Computed binder designs against a plant ACT-like domain

The target is a plant bHLH transcription factor ACT-like domain-containing protein from Apioideae; the sequence shown may be one domain of it.

Target sequence: MGITMGRKGLTLRRKLRVLKNLTNSKSVKTTSIIMDAFLYILKLKLQLNAMHKEHLYVTQHLQEVKVEKTEKGLIEIKVACEMGKDMLVPVLEVLEKMNLNVLDAKVSCDCIFAMEAVVEELDKAPLDMGQVREAILLAIQSQA

Starting minibinder sequence: SLSPAELREEIARILLAAGRMKDHSEREAFRWMREEVVRLLNEQGLPWTAIFRQLPGGRFQAKVGNVTYEVDFKTSEVTVEESPEN

Predicted complex (target, then binder):
């Protein structure tokens, strides 16, 4: 791995100085600093993976579905379960089948699936929040 | 997978398409937009976070990471705003 002299070489040298300081590298050679930085990045990735693994273990039994009606008559839905980008579509299909229109949704797909949604009822038929909760739970469990 | 710039461009195209769904209700266009953005993000195979909001006045908003995309259903105009991360 070589360093080209020029405009990008000057930017690279500045970044190498930062990397040397962050990684506590004792090397003065550019290629050795880059190698030390690579090993440091690998170490951070391994640490991140270990933290993700521990987080997943703690949340493996975390299947949370909360359904609450607000004072304004809207419904707040909070879903958290083990990672599954495949979980969003089944959950949204349940909401559609129950005539619930999503007004606001925050969705996160990483180590766990998490969604916080505000929905409105399109139907005037009675709808129990427990029924909504159970339908979502069933959809999540059938995907596992 | 798409580069960050390509991904931003594709998300903007999805919002533009949603804003042009004049044969559909605002609710149907917003649902389509959500589903298409999610499909695109899932195809990248990387973790993601998004906020989808149907705003008053016929505006749809999607925030993906630090970038906010918004389309006005009446005008079909799309705006893209990138927020600095603190």
């Amino acid at each position: 791995m070589g360093i080209t002299m020029g405009r990008k070489g000057l930017t690279l040298r500045r970044k190498l100085r930062v990397l040397k300081n962050l990684t506590n590298s004792k090397s003065v050679k550019t290629t050795s600093i880059i190698m030390d930085a690579f090993l440091y990045i690998l170490k951070l990735k391994l640490q991140l993976n270990a933290m993700h693994k521990e987080h997943l273990y703690v949340t493996q039994h975390l299947q949370e579905v909360k359904v609450e009606k607000t004072e304004k008559g809207l419904i707040e839905i909070k879903v958290a379960c083990e990672m599954g980008k495949d979980m969003l579509v089944p959950v949204l299909e349940v909401l559609e089948k129950m005539n619930l229109n999503v007004l606001d949704a925050k969705v996160s797909c990483d180590c766990i699936f998490a969604m916080e949604a505000v929905v409105e009822e399109l139907d005037k038929a009675p709808l129990d929040m427990g029924q909504v909760r159970e339908a979502i739970l069933l959809a999540i469990q059938s995907q596992a | 997978s798409l580069s960050p710039a390509e991904l931003r461009e594709e998300i903007a195209r999805i919002l533009l398409a949603a804003g042009r769904m004049k044969d559909h209700s605002e609710r149907e266009a917003f649902r389509w937009m959500r589903e298409e953005v999610v499909r695109l993000l899932n195809e990248q195979g990387l973790p993601w976070t998004a906020i989808f909001r149907q705003l008053p006045g016929g505006r749809f908003q999607a925030k993906v990471g630090n970038v906010t995309y918004e389309v006005d259903f009446k005008t079909s105009e799309v705006t893209v705003e990138e927020s600095p991360e603190n």

The structures and the binding outcomes described here all come from computer prediction, and none has been measured.

1. Q: Would you expect E35V, on helix 2 of the binder, to help this binder engage the target?

A: Yes, it should help, and the predicted gain is large. The mutation is kept. Binder Glu35 has no steady contact with the target, whereas Val35 rests against target Val89. Nearby, binder Trp48 now reaches target Ser108, and binder Thr49 touches target Lys106 and Ser108. A likely reason is that an uncharged, greasy side chain suits a valine neighbour better than a charged one does.

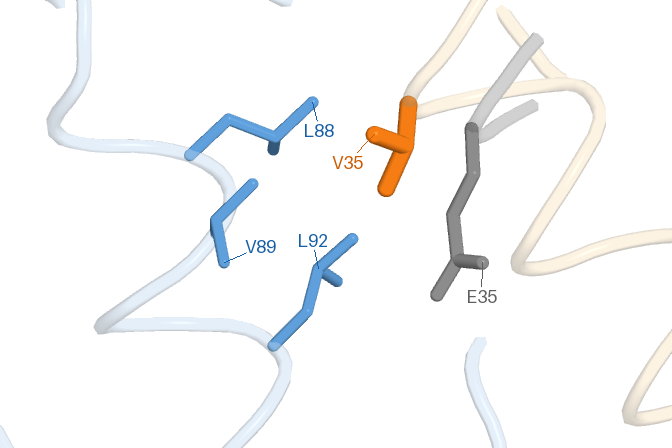
Close-up of E35V, with the old side chain in gray, the new one in orange and target residues Leu88, Val89 and Leu92 in blue. Dashes in these pictures mark polar contacts in a single prediction; a bond that most other predictions lack is treated as absent in the text.

2. Q: What's N42D, also on helix 2 of the binder, likely to do to binding?

A: Likely diminish it, by a large margin in the prediction, so Asn42 stays. In the best design so far, Asn42 makes only light contact with target Asp86 and Cys109. Asp42 is nearly the same size but carries a negative charge, and it sits close to the negative charge of target Asp86. Repulsion between the two acids probably accounts for the drop.

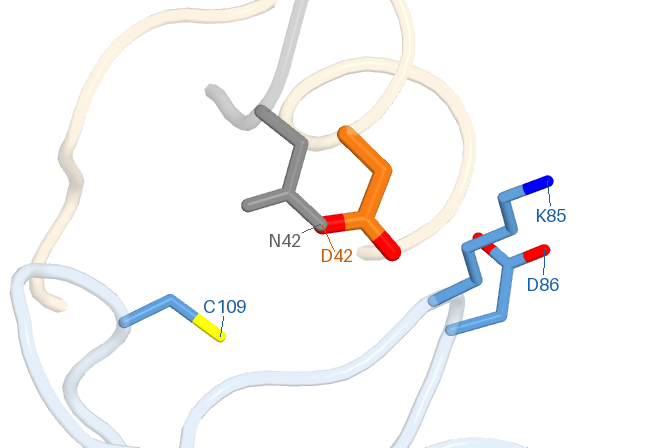
Close-up of N42D, with target residues Lys85, Asp86 and Cys109 drawn.

3. Q: Could R27Y, on helix 2 of the binder, boost the avidity of the binder for the target?

A: No, it is predicted to weaken binding, so the mutation is not carried forward. Arg27 lies against target Asn101 and Leu122. Tyr27 keeps the touch on Asn101, adds one to target Glu96, and its side chain hydrogen-bonds to the backbone of target Leu100, but contact with Leu122 is gone. With contacts both won and lost, the picture doesn't clearly explain the predicted decline.

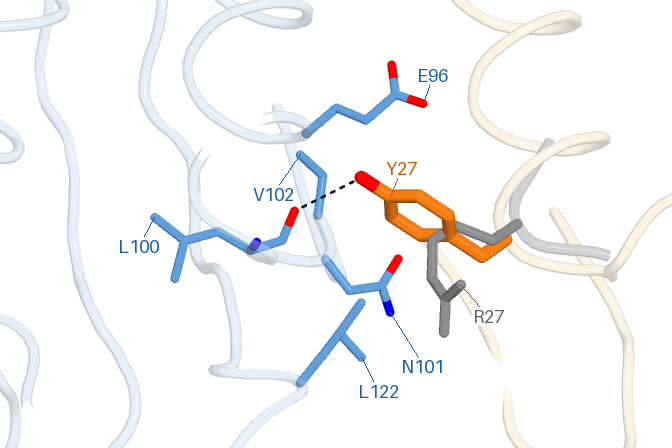
Close-up of R27Y, with target residues Glu96, Leu100, Asn101, Val102 and Leu122 drawn.

4. Q: Would you expect L46F, in the loop before the binder's first strand, to help this binder engage the target?

A: No, engagement seems unaffected in the prediction, and the best design so far keeps Leu46. Leucine and phenylalanine are both hydrophobic, and each makes only marginal contact with target Cys109. A residue this far out at the edge of the interface probably has little to offer, whichever of the two side chains it carries.

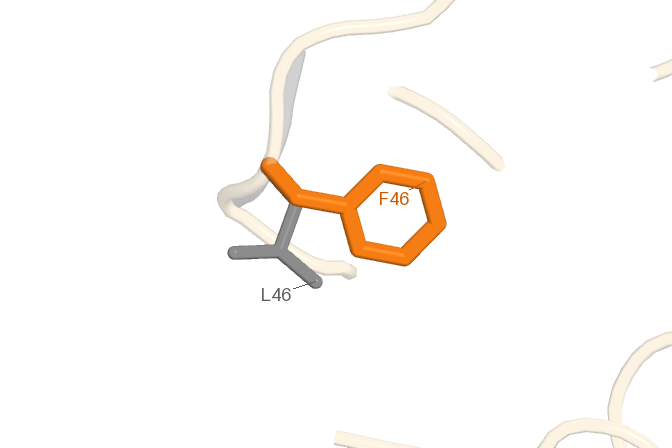
Close-up of L46F, where no target residue is close enough to be drawn.

5. Q: What's A50W, on strand 1 of the binder, likely to do to binding?

A: Likely diminish it, and the predicted loss is large; Ala50 is retained. The backbone hydrogen bond between position 50 and target Val107 survives, and Trp50 gains contact with target Leu88. Around it, though, the interface rearranges: binder Arg34 trades target Val102 for Leu92, Arg27 lets go of Asn101, and Trp48 lets go of Ser108, while binder Phe52 picks up Val102 and Ala105. The much larger side chain may simply be too bulky here.

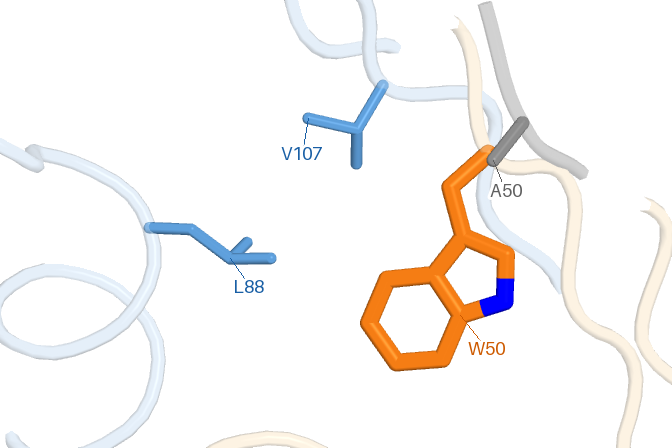
Close-up of A50W, with target residues Leu88 and Val107 drawn.

6. Q: Could R31Q, on helix 2 of the binder, boost the avidity of the binder for the target?

A: No, the prediction is for weaker binding, and Arg31 remains in place. Arg31 forms a salt bridge with target Glu96. Gln31 has no charge to offer and only skims target Leu92, Glu93 and Glu96. Binder Trp48 also loses Ser108, and Thr49 loses Lys106. In this version of the binder, the missing charge pair is a plausible cause.

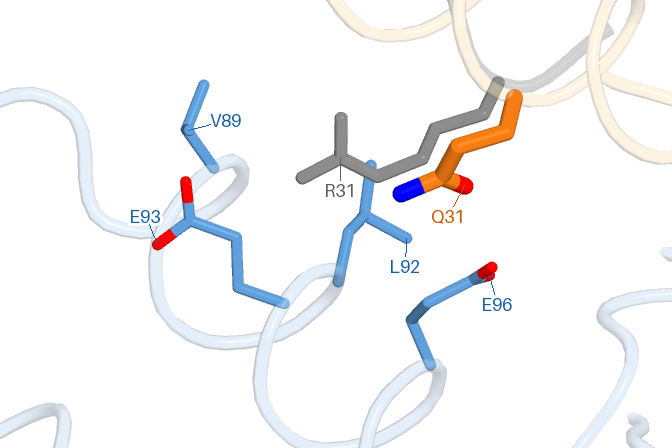
Close-up of R31Q, with target residues Val89, Leu92, Glu93 and Glu96 drawn.

7. Q: Would you expect R27L, on helix 2 of the binder, to help this binder engage the target?

A: No, it should hinder engagement according to the prediction, so Arg27 is kept. Leu27 still meets target Leu122 but no longer touches target Asn101. Binder Arg31 gains contact with Glu96, while Trp48 loses Ser108. Leucine is shorter than arginine and uncharged, so the lost reach to polar Asn101 may contribute.

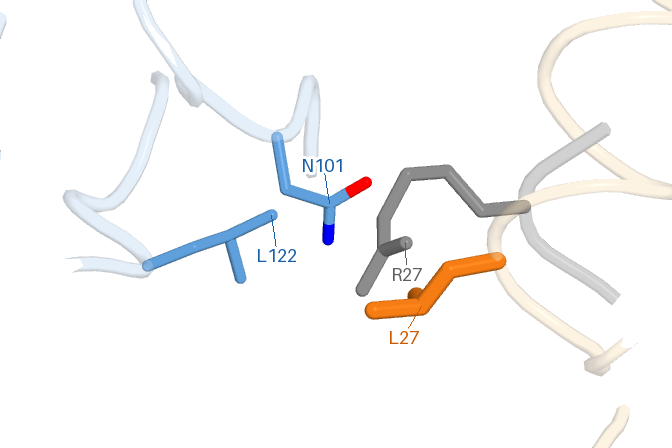
Close-up of R27L, with target residues Asn101 and Leu122 drawn.

8. Q: What's R34M, on helix 2 of the binder, likely to do to binding?

A: Likely enhance it, the prediction says. The mutation joins E35V in the best design so far. Arg34 lies along target Val102; Met34 covers both Val102 and Leu92. Binder Phe30 now reaches Val102 as well, and the side chain of binder Asn42 hydrogen-bonds to target Asp86. An uncharged, hydrophobic side chain probably fits better between a leucine and a valine than arginine does.

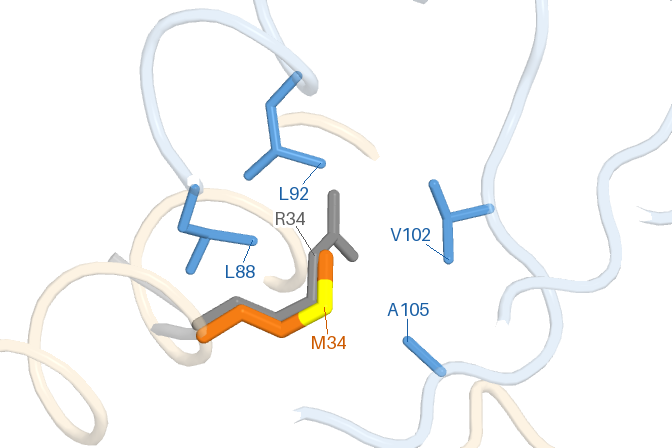
Close-up of R34M, with target residues Leu88, Leu92, Val102 and Ala105 drawn.

9. Q: Could R31K, on helix 2 of the binder, boost the avidity of the binder for the target?

A: No, binding is predicted to stay level, and Arg31 is left as it was. Both side chains lie against target Leu92 and form a salt bridge with target Glu96. Since lysine carries the same positive charge as arginine, it can plausibly stand in for it here.

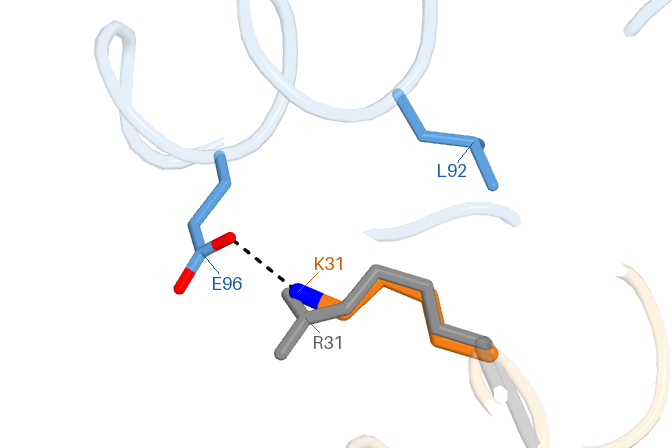
Close-up of R31K, with target residues Leu92 and Glu96 drawn.

10. Q: Would you expect V35A, on helix 2 of the binder, to help this binder engage the target?

A: No, engagement seems unaffected in the prediction, and Val35 stays. The smaller Ala35 only grazes target Leu88 and Val89, where Val35 sits firmly on Val89. Elsewhere, binder Arg31 touches Glu96, and the side chain of Asn42 hydrogen-bonds to the backbone of target Lys85. Perhaps being uncharged matters more at position 35 than filling space.

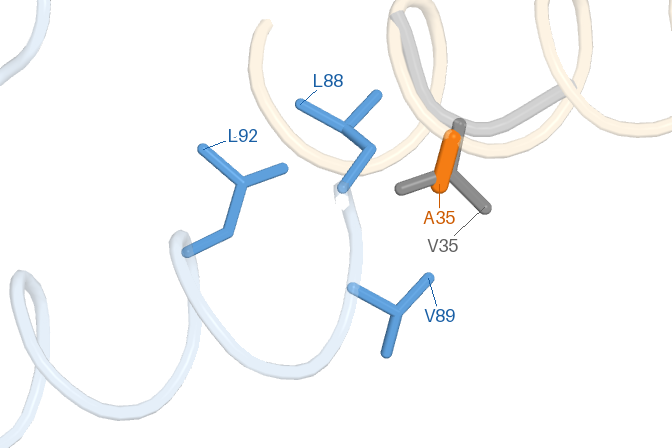
Close-up of V35A, with target residues Leu88, Val89 and Leu92 drawn.

11. Q: What's R27L likely to do to binding now that binder position 34 is methionine?

A: Likely nothing, by this prediction, so Arg27 is retained. This time Leu27 keeps target Asn101 and gives up Leu122, and binder Gln54 loses its side-chain contact with target Leu103. The same mutation is predicted to weaken the earlier version of the binder, so its effect seems to depend on the surroundings. The contacts don't show why.

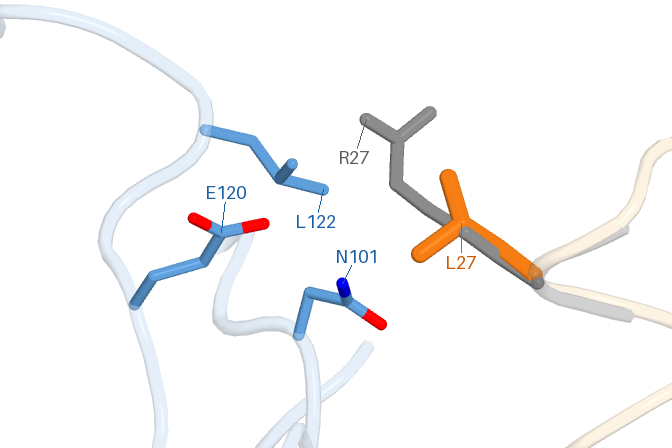
Close-up of R27L in the newer design, with target residues Asn101, Glu120 and Leu122 drawn.

12. Q: Could R31M, on helix 2 of the binder, boost the avidity of the binder for the target?

A: No, binding is expected to stay level, and the mutation is set aside. Met31 loses both the salt bridge with target Glu96 and the contact with target Leu92, though it still touches Glu96. Meanwhile, binder Arg27 moves against Glu96 and its side chain hydrogen-bonds to the backbone of target Leu100. Those gains by Arg27 may offset what position 31 gives up.

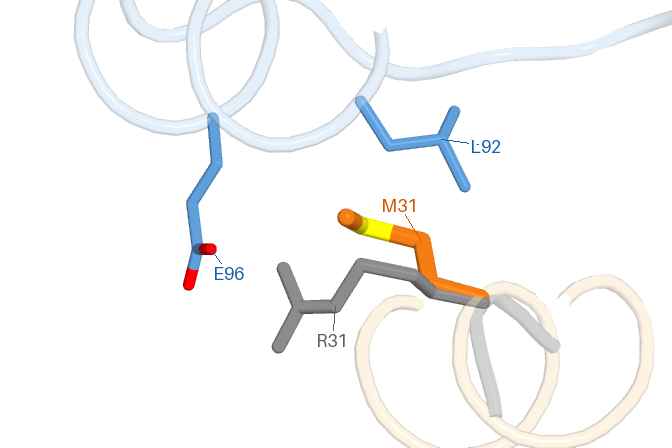
Close-up of R31M, with target residues Leu92 and Glu96 drawn.

13. Q: Would you expect I51R, on strand 1 of the binder, to help this binder engage the target?

A: No, engagement seems unaffected in the prediction, and Ile51 remains. Arg51 keeps the contact with target Lys106 and adds a salt bridge with target Asp104, while binder Gln54 loses its side-chain contact with Leu103. The attraction to Asp104 may be offset by bringing a second positive charge close to Lys106.

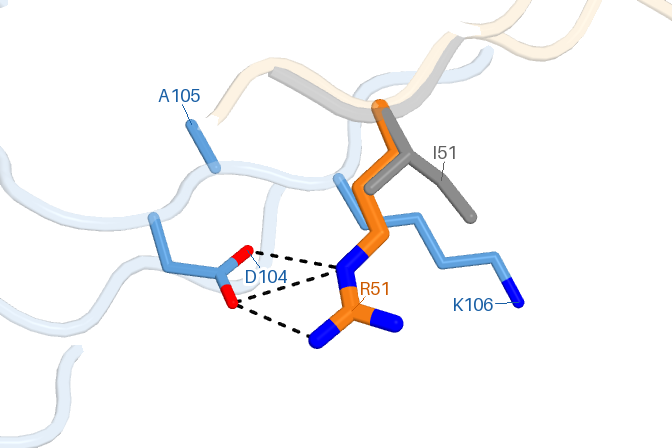
Close-up of I51R, with target residues Asp104, Ala105 and Lys106 drawn.

14. Q: What's F52K, on strand 1 of the binder, likely to do to binding?

A: Likely diminish it, with a large predicted loss, so Phe52 is kept. The backbone hydrogen bond to target Ala105 is the same with either residue. What goes is the aromatic ring's contact with target Val107, and binder Arg31 also loses Leu92. A charged lysine is probably a poor substitute for a hydrophobic ring beside a valine.

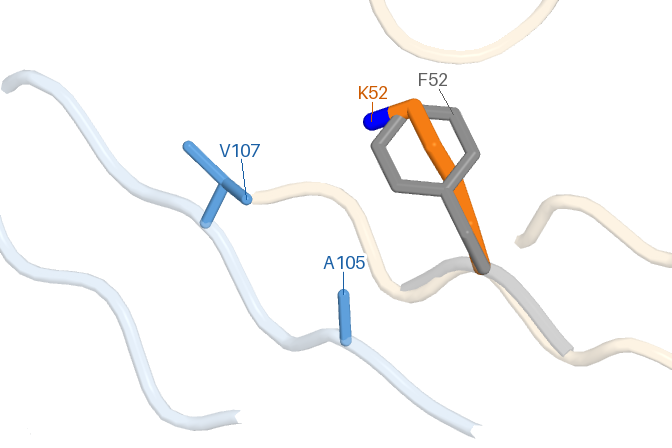
Close-up of F52K, with target residues Ala105 and Val107 drawn.

15. Q: Could N42A, on helix 2 of the binder, boost the avidity of the binder for the target?

A: No, binding is predicted to hold level, and Asn42 is left in place. The asparagine's hydrogen bond to target Asp86 disappears, and Ala42 makes no steady contact with the target. That bond therefore seems to add little. Unlike the aspartate in N42D, alanine brings no negative charge near Asp86.

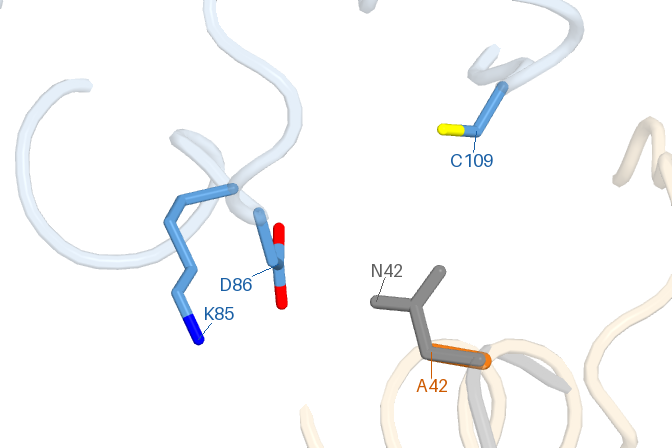
Close-up of N42A, with target residues Lys85, Asp86 and Cys109 drawn.

16. Q: Would you expect Q54R, on strand 1 of the binder, to help this binder engage the target?

A: No, engagement seems unaffected in the prediction, and Gln54 stays. Arg54 keeps the side-chain hydrogen bond to target Asn101, along with the contact and backbone hydrogen bond to target Leu103. It loses the side-chain hydrogen bond to the backbone of target Val102, and binder Arg53 loses its salt bridge with Asp104. Most of this position's own contacts survive, which may be why little changes.

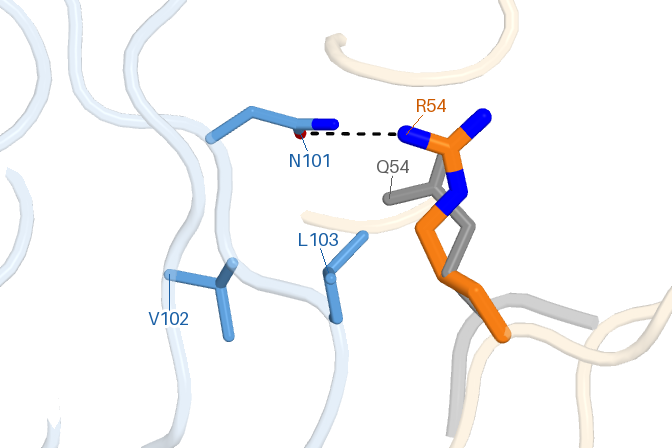
Close-up of Q54R, with target residues Asn101, Val102 and Leu103 drawn.

17. Q: What's F52R, on strand 1 of the binder, likely to do to binding?

A: Likely diminish it, again by a large predicted margin, so Phe52 is retained. Arg52 keeps the backbone hydrogen bond to target Ala105, and its side chain gains one to the backbone of target Val102. Even so, contact with Val107 is lost, as is binder Asn42's hydrogen bond to Asp86. As with lysine, a charged side chain seems unable to replace the ring.

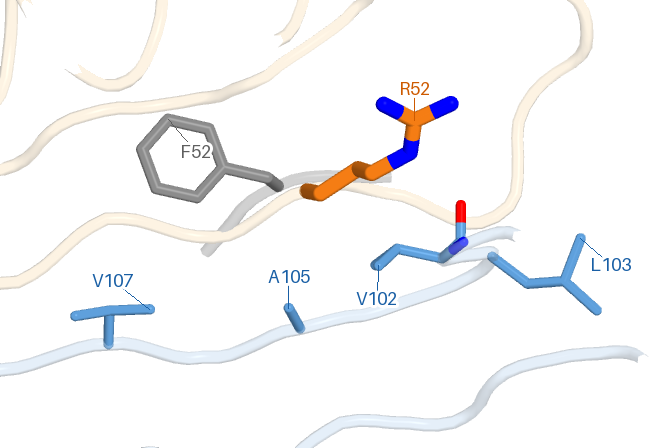
Close-up of F52R, with target residues Val102, Leu103, Ala105 and Val107 drawn.

The best design overall carries E35V + R34M, and it is predicted to bind far better than the starting design.

Final binder sequence: SLSPAELREEIARILLAAGRMKDHSEREAFRWMMVEVVRLLNEQGLPWTAIFRQLPGGRFQAKVGNVTYEVDFKTSEVTVEESPEN

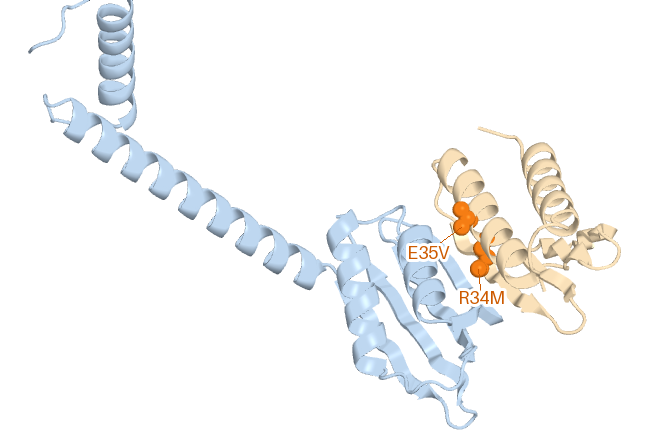
The whole final complex, with the target in pale blue, the binder in pale orange and the side chains that differ from the start as orange spheres.

What does this target want from a binder? The predictions favor a helix with a hydrophobic face and a strand that pairs with the target's own.

On the helix, position 35 should be uncharged: valine and alanine come out level, while glutamate is far worse than valine. Position 34 favors methionine over arginine, beside target Leu92 and Val102. Position 31 suits a basic residue near target Glu96; lysine matches arginine, and methionine is tolerated in the later design, although glutamine is predicted to weaken the earlier one. Arginine at 27 is a safe choice, since no replacement tried there is predicted to help. Position 42 can be asparagine or alanine, but not aspartate, which would face target Asp86.

On the strand, backbone hydrogen bonds link binder positions 48, 50, 52 and 54 to target Cys109, Val107, Ala105 and Leu103. Keeping them isn't enough: position 50 favors small alanine over tryptophan, and position 52 favors phenylalanine, with lysine and arginine both costly. Positions 51 and 54 accept arginine without gain, and loop position 46 is indifferent to leucine or phenylalanine. Binder Phe30, Val38, Pro47, Trp48, Thr49 and Arg53 also touch the target, but with no mutations tried there, their importance remains open.